# Nanobody recognition of a cation:proton antiporter regulatory subunit

The starting design is a 120-residue nanobody modelled against the strands of its target, a cation:proton antiporter regulatory subunit from Paenibacillaceae.

Target: MEIKVGESSHARGKTIANLQLWQQTGATIIALRRGTEISISPGPHVILREDDILVVVGDEQVQRRTDLFINQAAET

Starting nanobody: QVQLQESGGGLVQAGGSLRLSCAASGSTSRIIFMGWYRQAPGKEREFVAGIISNGGTRYADSVKGRFTISRDNDTVYLQMNSLKPEDTAVYYCAAYALDPENPLRVVLYWGQGTQVTVSS

The two are predicted to dock like this:
Amino acid sequence: MEIKVGESSHARGKTIANLQLWQQTGATIIALRRGTEISISPGPHVILREDDILVVVGDEQVQRRTDLFINQAAET
Amino acid sequence: QVQLQESGGGLVQAGGSLRLSCAASGSTSRIIFMGWYRQAPGKEREFVAGIISNGGTRYADSVKGRFTISRDNDTVYLQMNSLKPEDTAVYYCAAYALDPENPLRVVLYWGQGTQVTVSS
């Protein structure tokens, strides 16, 4: 499944490690596509940006939870 | 372009062990993830375990501590210990690979499935 980091996403500016996606949703990130490039198994220190595409693995429920989680609005 | 062949399923008593294998062939250099899913009758397919290209592993909570995924080249193994009747399902090997015609695209491939039955 592919999940886009939206312009208002709280995930913007967080590292993959700080996002804690596995713990929060059960999803595993296997790739990150940024513009015309794709990073395989992106490391924990990679900082997410607007319009990044996360390629994740999980069952259907995990995928829905991940999309909702990633696209929560940023807080102050 | 990627073919997956599972083996190692069968009937085993509760508390027993099985080792599943999944051999990948074809365009295997583009595989970025291999793993196992399972589907019991009347239930949704669920993630079991996976291994990413850098060697990192992930396990569903229901199997953590009992199952171990490992990889040797293009073959992935699932060691299943302390099996329970609830583990009864068809186990599918899955691989995510980059599309050779569009390397920004990731394609999902499935094996045929192997039955695991755990009797009480």
């Amino acid at each position: 499944m592919e999940i886009k980091v939206g312009e208002s996403s709280h995930a913007r500016g967080k590292t993959i490690a700080n996002l804690q996606l596995w713990q929060q949703t059960g999803a595993t990130i296997i790739a990150l596509r940024r513009g015309t490039e794709i990073s395989i198994s992106p490391g924990p220190h990679v900082i997410l940006r607007e319009d990044d595409i996360l390629v994740v693995v999980g069952d259907e429920q995990v995928q829905r939870r991940t999309d909702l989680f990633i696209n929560q609005a940023a807080e102050t | 372009q990627v073919q997956l062949q599972e083996s190692g399923g069968g009937l085993v008593q509760a508390g027993g062990s099985l080792r599943l294998s999944c051999a990948a062939s074809g365009s295997t250099s583009r595989i970025i993830f291999m793993g196992w899913y399972r589907q019991a009758p009347g239930k949704e397919r669920e993630f079991v375990a996976g291994i990413i290209s850098n060697g990192g592993t992930r396990y569903a909570d229901s199997v953590k501590g009992r199952f171990t995924i490992s990889r040797d080249n293009d073959t992935v193994y699932l060691q299943m210990n302390s099996l329970k009747p609830e583990d009864t399902a068809v186990y599918y090997c899955a691989a995510y690979a980059l599309d050779p015609e569009n390397p920004l695209r990731v394609v999902l491939y499935w094996g045929q499935g192997t039955q695991v039955t755990v009797s009480s």

Numbering is sequential along each chain rather than by an antibody scheme. Binder F33 and Y96 lie against target I30 and V57, a nonpolar patch ringed by binder I32, F47, L98 and V106. To one side, binder L104 meets target R33 and T36 through I38; to the other, binder R58 rests on target W22 and T28. Binder S53 hydrogen-bonds to target S41, and binder E44 sits near the like charge of target E60.

All structures and binding effects here are computed, not measured. Each candidate carries substitutions in the parent, the best design so far.

## 1. L104F + V106W

In CDR3, L104 touches target R33, T36, E37 and I38 and makes a backbone hydrogen bond to R33, while V106 touches target V55. With both made aromatic, predicted affinity is about unchanged, and the parent stays.

The pose shifts. F104 keeps only target T36, and W106 takes over R33 and I38. Binder I32 and Y96 leave target I30 and the bond to S41 is lost, but binder F47 gains a backbone hydrogen bond to target D59. The larger rings seem to trade one fit for another.

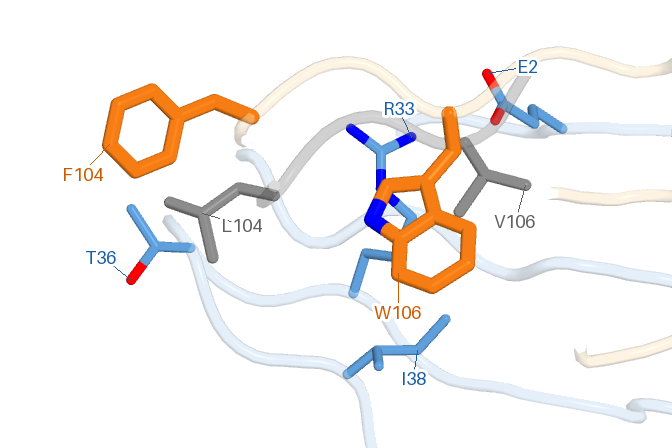
L104F + V106W near target R33, T36 and I38, with the parent overlaid on the new pose, old side chains gray, new ones orange and target residues blue. In every panel, a dashed line is a polar contact in that particular model; the description keeps to bonds found in a majority of the models.

## 2. Y59V + R105Y

Y59 in CDR2 only grazes target W22, and R105 in CDR3 has no lasting target contact. The candidate comes out ahead in the prediction and becomes the parent.

V59 remains peripheral, while Y105 now lies against target R33. An aromatic ring suits an arginine neighbor, and removing a positive charge nearby may also help, though neither substitution is tested alone.

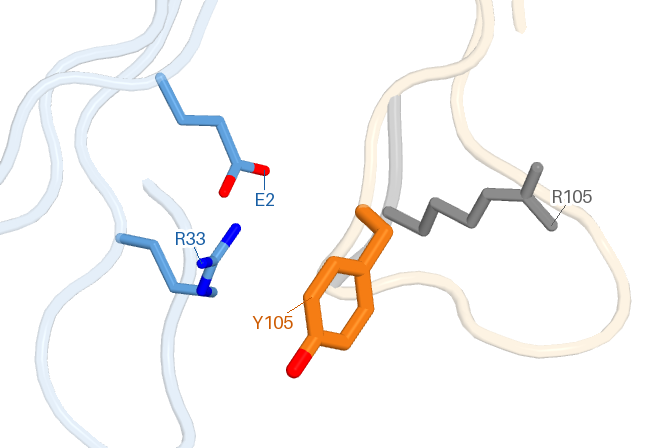
R105Y beside target E2 and R33.

## 3. N54E + R58K

In CDR2, N54 touches target S41, and R58 lies along target W22 and T28. The score is essentially level, so neither substitution is kept.

K58 preserves both contacts, plausibly because lysine is also long and cationic, a good match for a tryptophan ring. E54 finds no steady partner.

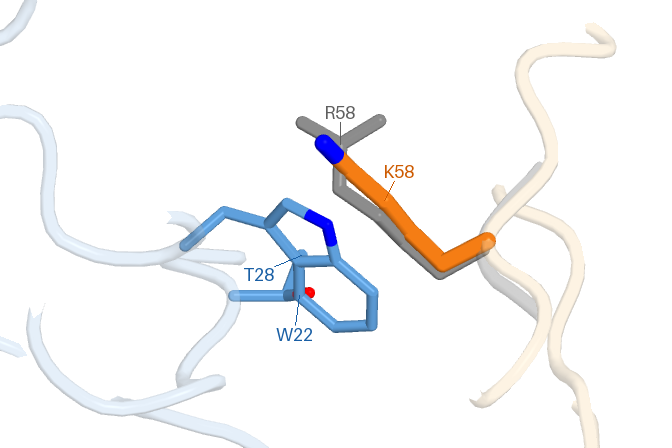
R58K with target W22 and T28.

## 4. I32T + Y96R

I32 in CDR1 contacts target I30 and I40, and Y96 in CDR3 covers target I30 and V57. This candidate is expected to be a much weaker binder and is dropped.

The model cannot place it reliably. Threonine offers less nonpolar surface and arginine brings charge to a hydrophobic patch, so either could be responsible.

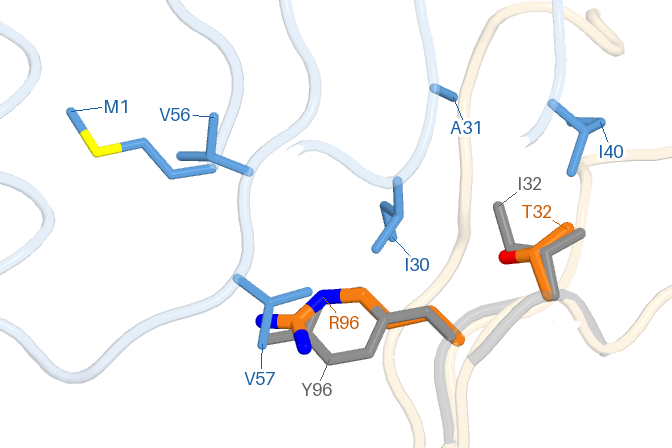
I32T + Y96R overlaid on the parent's pose near target I30, I40 and V57.

## 5. R58Y + Y105F

R58 spans target W22 and T28, and Y105 leans on target R33. The pair is predicted to diminish binding, and the parent stands.

F105 still meets target R33, but Y58 keeps only T28, and a new contact between binder I52 and target I30 does not compensate. Losing the cation beside target W22 is a likely cost, although the missing hydroxyl at binder position 105 may contribute.

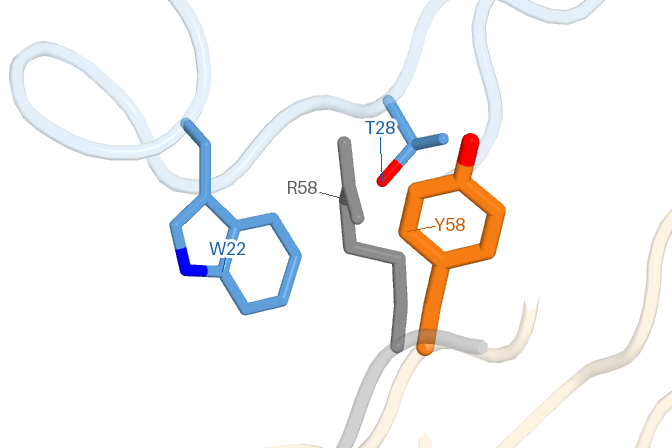
R58Y with target W22 and T28.

## 6. S53N + L104M

In this parent, S53 of CDR2 merely brushes target I40 and S41, while L104 holds target R33 and T36 through I38. The prediction shows no real change, and the parent is retained.

N53 has no stable contact. M104 touches target R33 and T36 but gives up E37, I38 and the backbone bond. Those interactions appear dispensable here, perhaps because methionine remains a flexible, nonpolar filler.

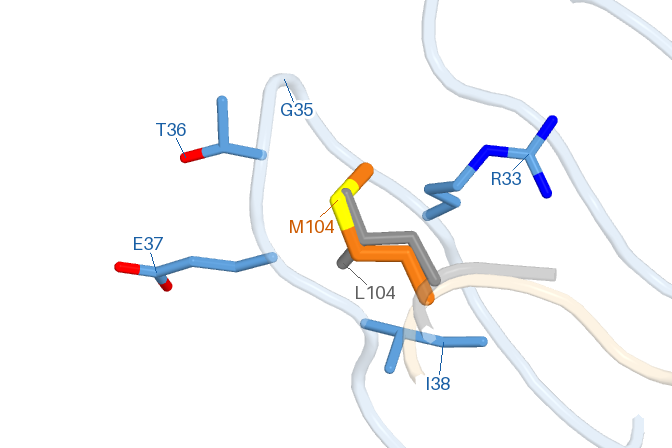
L104M with target R33, T36, E37 and I38.

## 7. I52L + Y96D

I52 in CDR2 makes only glancing contact with target T28 and S41, whereas Y96 sits on target I30 and V57. Predicted affinity is far lower, and both substitutions are discarded.

No dependable pose emerges. The leucine is a conservative change, so suspicion falls on the aspartate, which would replace a broad ring with a short, charged group against nonpolar residues.

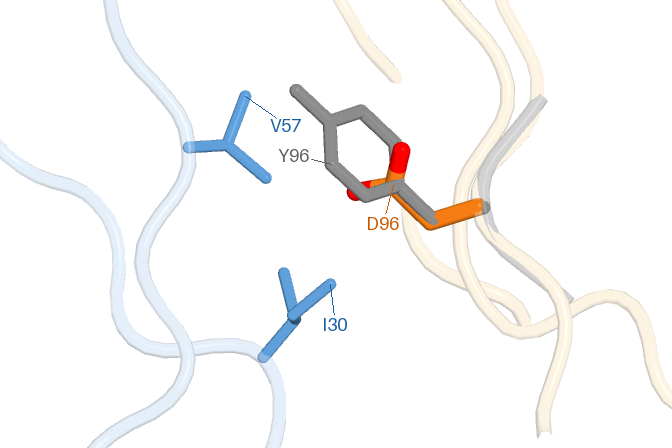
Y96D overlaid on the parent's pose at target I30 and V57.

## 8. F33L + V106L

F33 in CDR1 presses on target I30 and V57, and V106 contacts target V55. The candidate is far inferior by the score and is set aside.

Its placement is uncertain even though both residues stay hydrophobic. Shape probably matters as well: leucine lacks the flat face of phenylalanine and takes more room than valine.

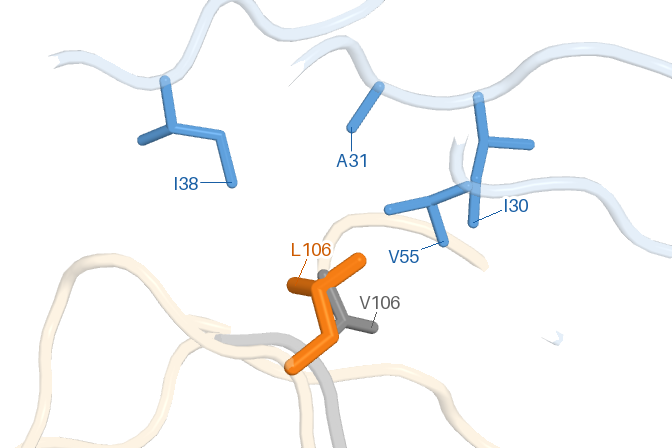
V106L near target I30, I38 and V55.

## 9. F33R + L104R

Arginine replaces both F33, which lies on target I30 and V57, and L104, which adjoins target R33 and T36 through I38. The design comes out far behind in the prediction and is not kept.

There is no trustworthy pose to inspect. One charge would face the nonpolar patch and the other would approach target R33, both plausible penalties.

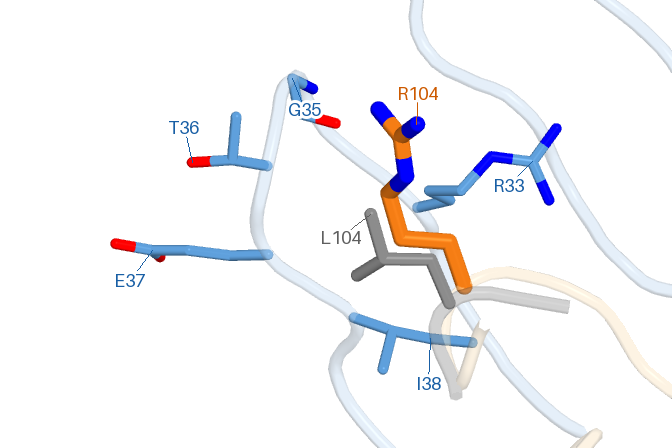
L104R overlaid on the parent's pose near target R33, T36, E37 and I38.

## 10. R58S + L104R

R58 reaches target W22 and T28, and L104 lines the stretch from target R33 to I38. This combination is inferior by the score, leaving the parent in place.

S58 hydrogen-bonds to target T28 but loses W22. R104 keeps target T36 and R33, including the backbone bond, but loses E37 and I38. Either change could cost binding. Since a pose survives with L104R here, F33R probably drove the larger loss in candidate 9.

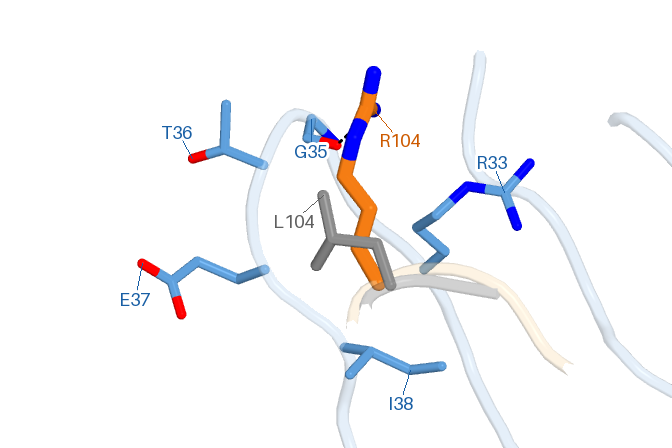
L104R with target R33, T36, E37 and I38.

## 11. F33L + L104T

F33 covers target I30 and V57, and L104 contacts target R33, T36, E37 and I38. A weaker binder is expected, so the parent continues.

L33 retains both partners, while the shorter T104 touches only target I38. Reduced coverage at either site could explain the decline. F33L evidently permits a pose, which suggests that V106L contributed to the result for candidate 8.

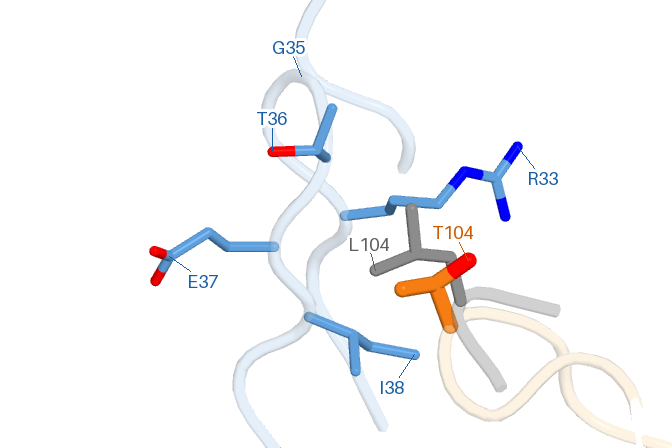
L104T with target R33, T36, E37 and I38.

## 12. S53T + Y96R

S53 skims target I40 and S41, and Y96 rests on target I30 and V57. The substitutions are predicted to diminish binding sharply and are not adopted.

The pose is again unresolved. Y96R now gives this result with two different partners, this one mild, which points to charge or loss of the ring at binder position 96.

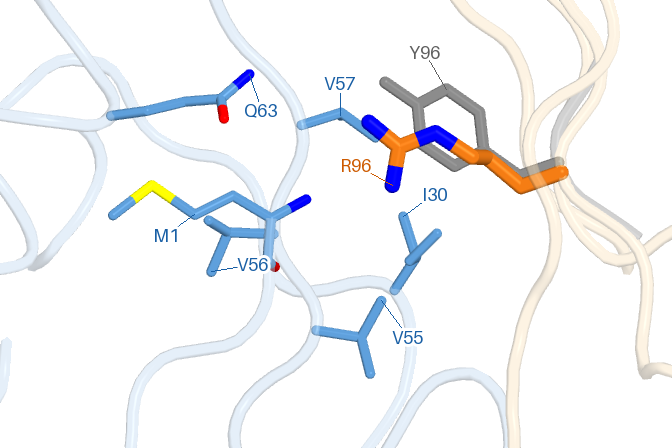
Y96R overlaid on the parent's pose near target I30, V55 and V57.

## 13. I52H + N54E

I52 lies at the fringe of target T28 and S41, and N54 touches S41. Predicted affinity is much higher, and this candidate becomes the parent.

H52 contacts target I30, and both H52 and E54 hydrogen-bond to target S41. In the framework, binder Y37 gains a hydrogen bond to the backbone of target G58 and a contact with D59, and binder E44 forms a salt bridge with target R64.

Histidine seems suited to this boundary, offering a ring to I30 and a polar nitrogen to S41. N54E brought no gain alongside R58K, so H52 may lead the effect, but the two could be cooperating.

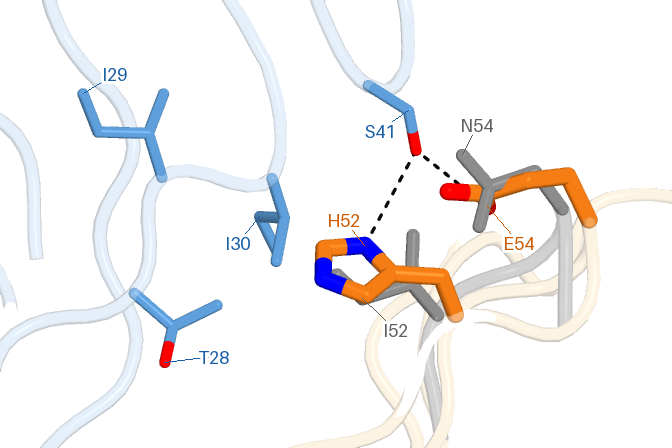
I52H + N54E with target T28, I30 and S41.

## 14. H52F + L104D

H52 bridges target I30 and S41, and L104 sits along target R33 and T36 through I38. The candidate falls far behind in the prediction, and neither change is carried forward.

F52 touches target T28 and I30 but cannot hydrogen-bond to S41. D104 keeps target T36 and R33, with the backbone bond, yet loses E37 and I38. Binder Y37 and F47 also lose interactions with target D59. The missing bond to S41 and an acid near target E37 are both possible causes.

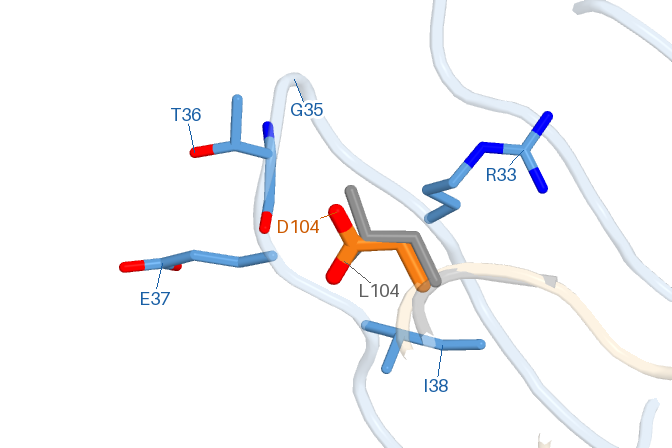
L104D with target R33, T36, E37 and I38.

## 15. R58H + L98E

R58 contacts target W22 and T28, and L98 in CDR3 contacts target I40. The result is much inferior by the score, so the parent holds.

H58 keeps both partners and adds a hydrogen bond to target T28, which binder F33 now also touches. E98 remains against target I40, but binder H52 loses its bond to target S41. That loss, a carboxylate beside isoleucine and a largely neutral residue beside tryptophan may each contribute.

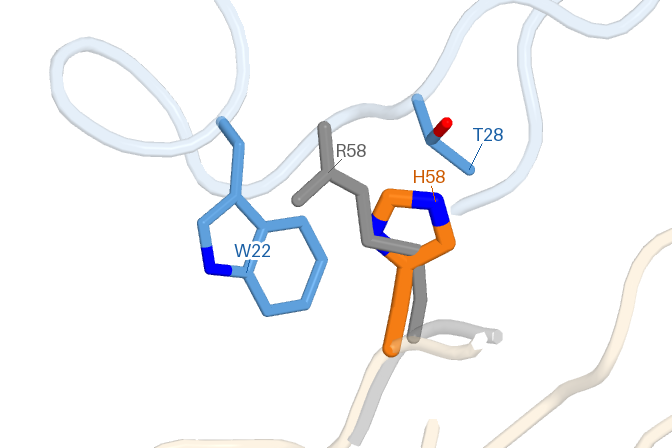
R58H with target W22 and T28.

## 16. Y96E + L104I

Y96 lies over target I30 and V57, and L104 meets target R33, T36, E37 and I38. Predicted affinity is much lower, and the candidate is not taken up.

No reliable complex is obtained. Isoleucine's branching may matter, but the likelier cause is the glutamate, since every charged replacement of Y96 accompanies the same result.

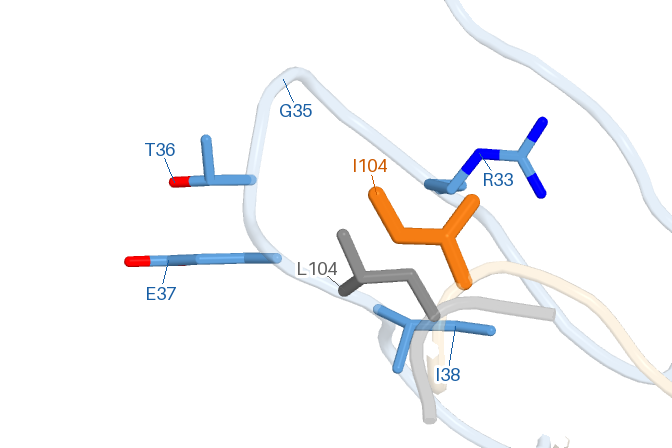
L104I overlaid on the parent's pose near target R33, T36, E37 and I38.

## What the target wants from a binder

The best design is candidate 13, carrying I52H + N54E + Y59V + R105Y. It has a confidently modelled interface and is far superior to the start by the score.

Final nanobody: QVQLQESGGGLVQAGGSLRLSCAASGSTSRIIFMGWYRQAPGKEREFVAGIHSEGGTRVADSVKGRFTISRDNDTVYLQMNSLKPEDTAVYYCAAYALDPENPLYVVLYWGQGTQVTVSS

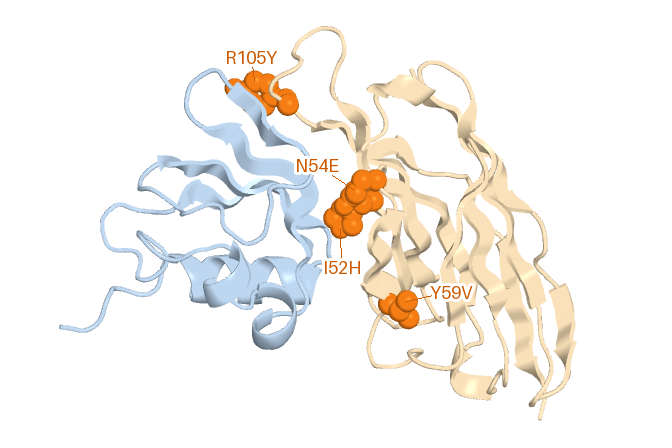
The whole final complex, with the target pale blue, the binder pale orange and side chains that differ from the start as orange spheres.

Because substitutions come in pairs, single-position preferences are inferences. The predictions favor aromatic residues at binder positions 33 and 96 over target I30 and V57, surrounded by nonpolar I32, F47, L98 and a compact V106. Around this core, they favor binder H52 and E54 hydrogen-bonding to target S41, arginine or lysine at binder position 58 beside target W22, and binder Y105 against target R33. Binder position 104 suits leucine or methionine, with phenylalanine tolerated alongside V106W in a shifted pose. Framework Y37, E44 and F47 extend the interface to target G58, D59 and R64.

The predictions disfavor charge at binder position 96 most consistently, and probably also at 33, 98 and 104. They also argue against giving up the cation at 58 or the hydrogen-bonding ring at 52.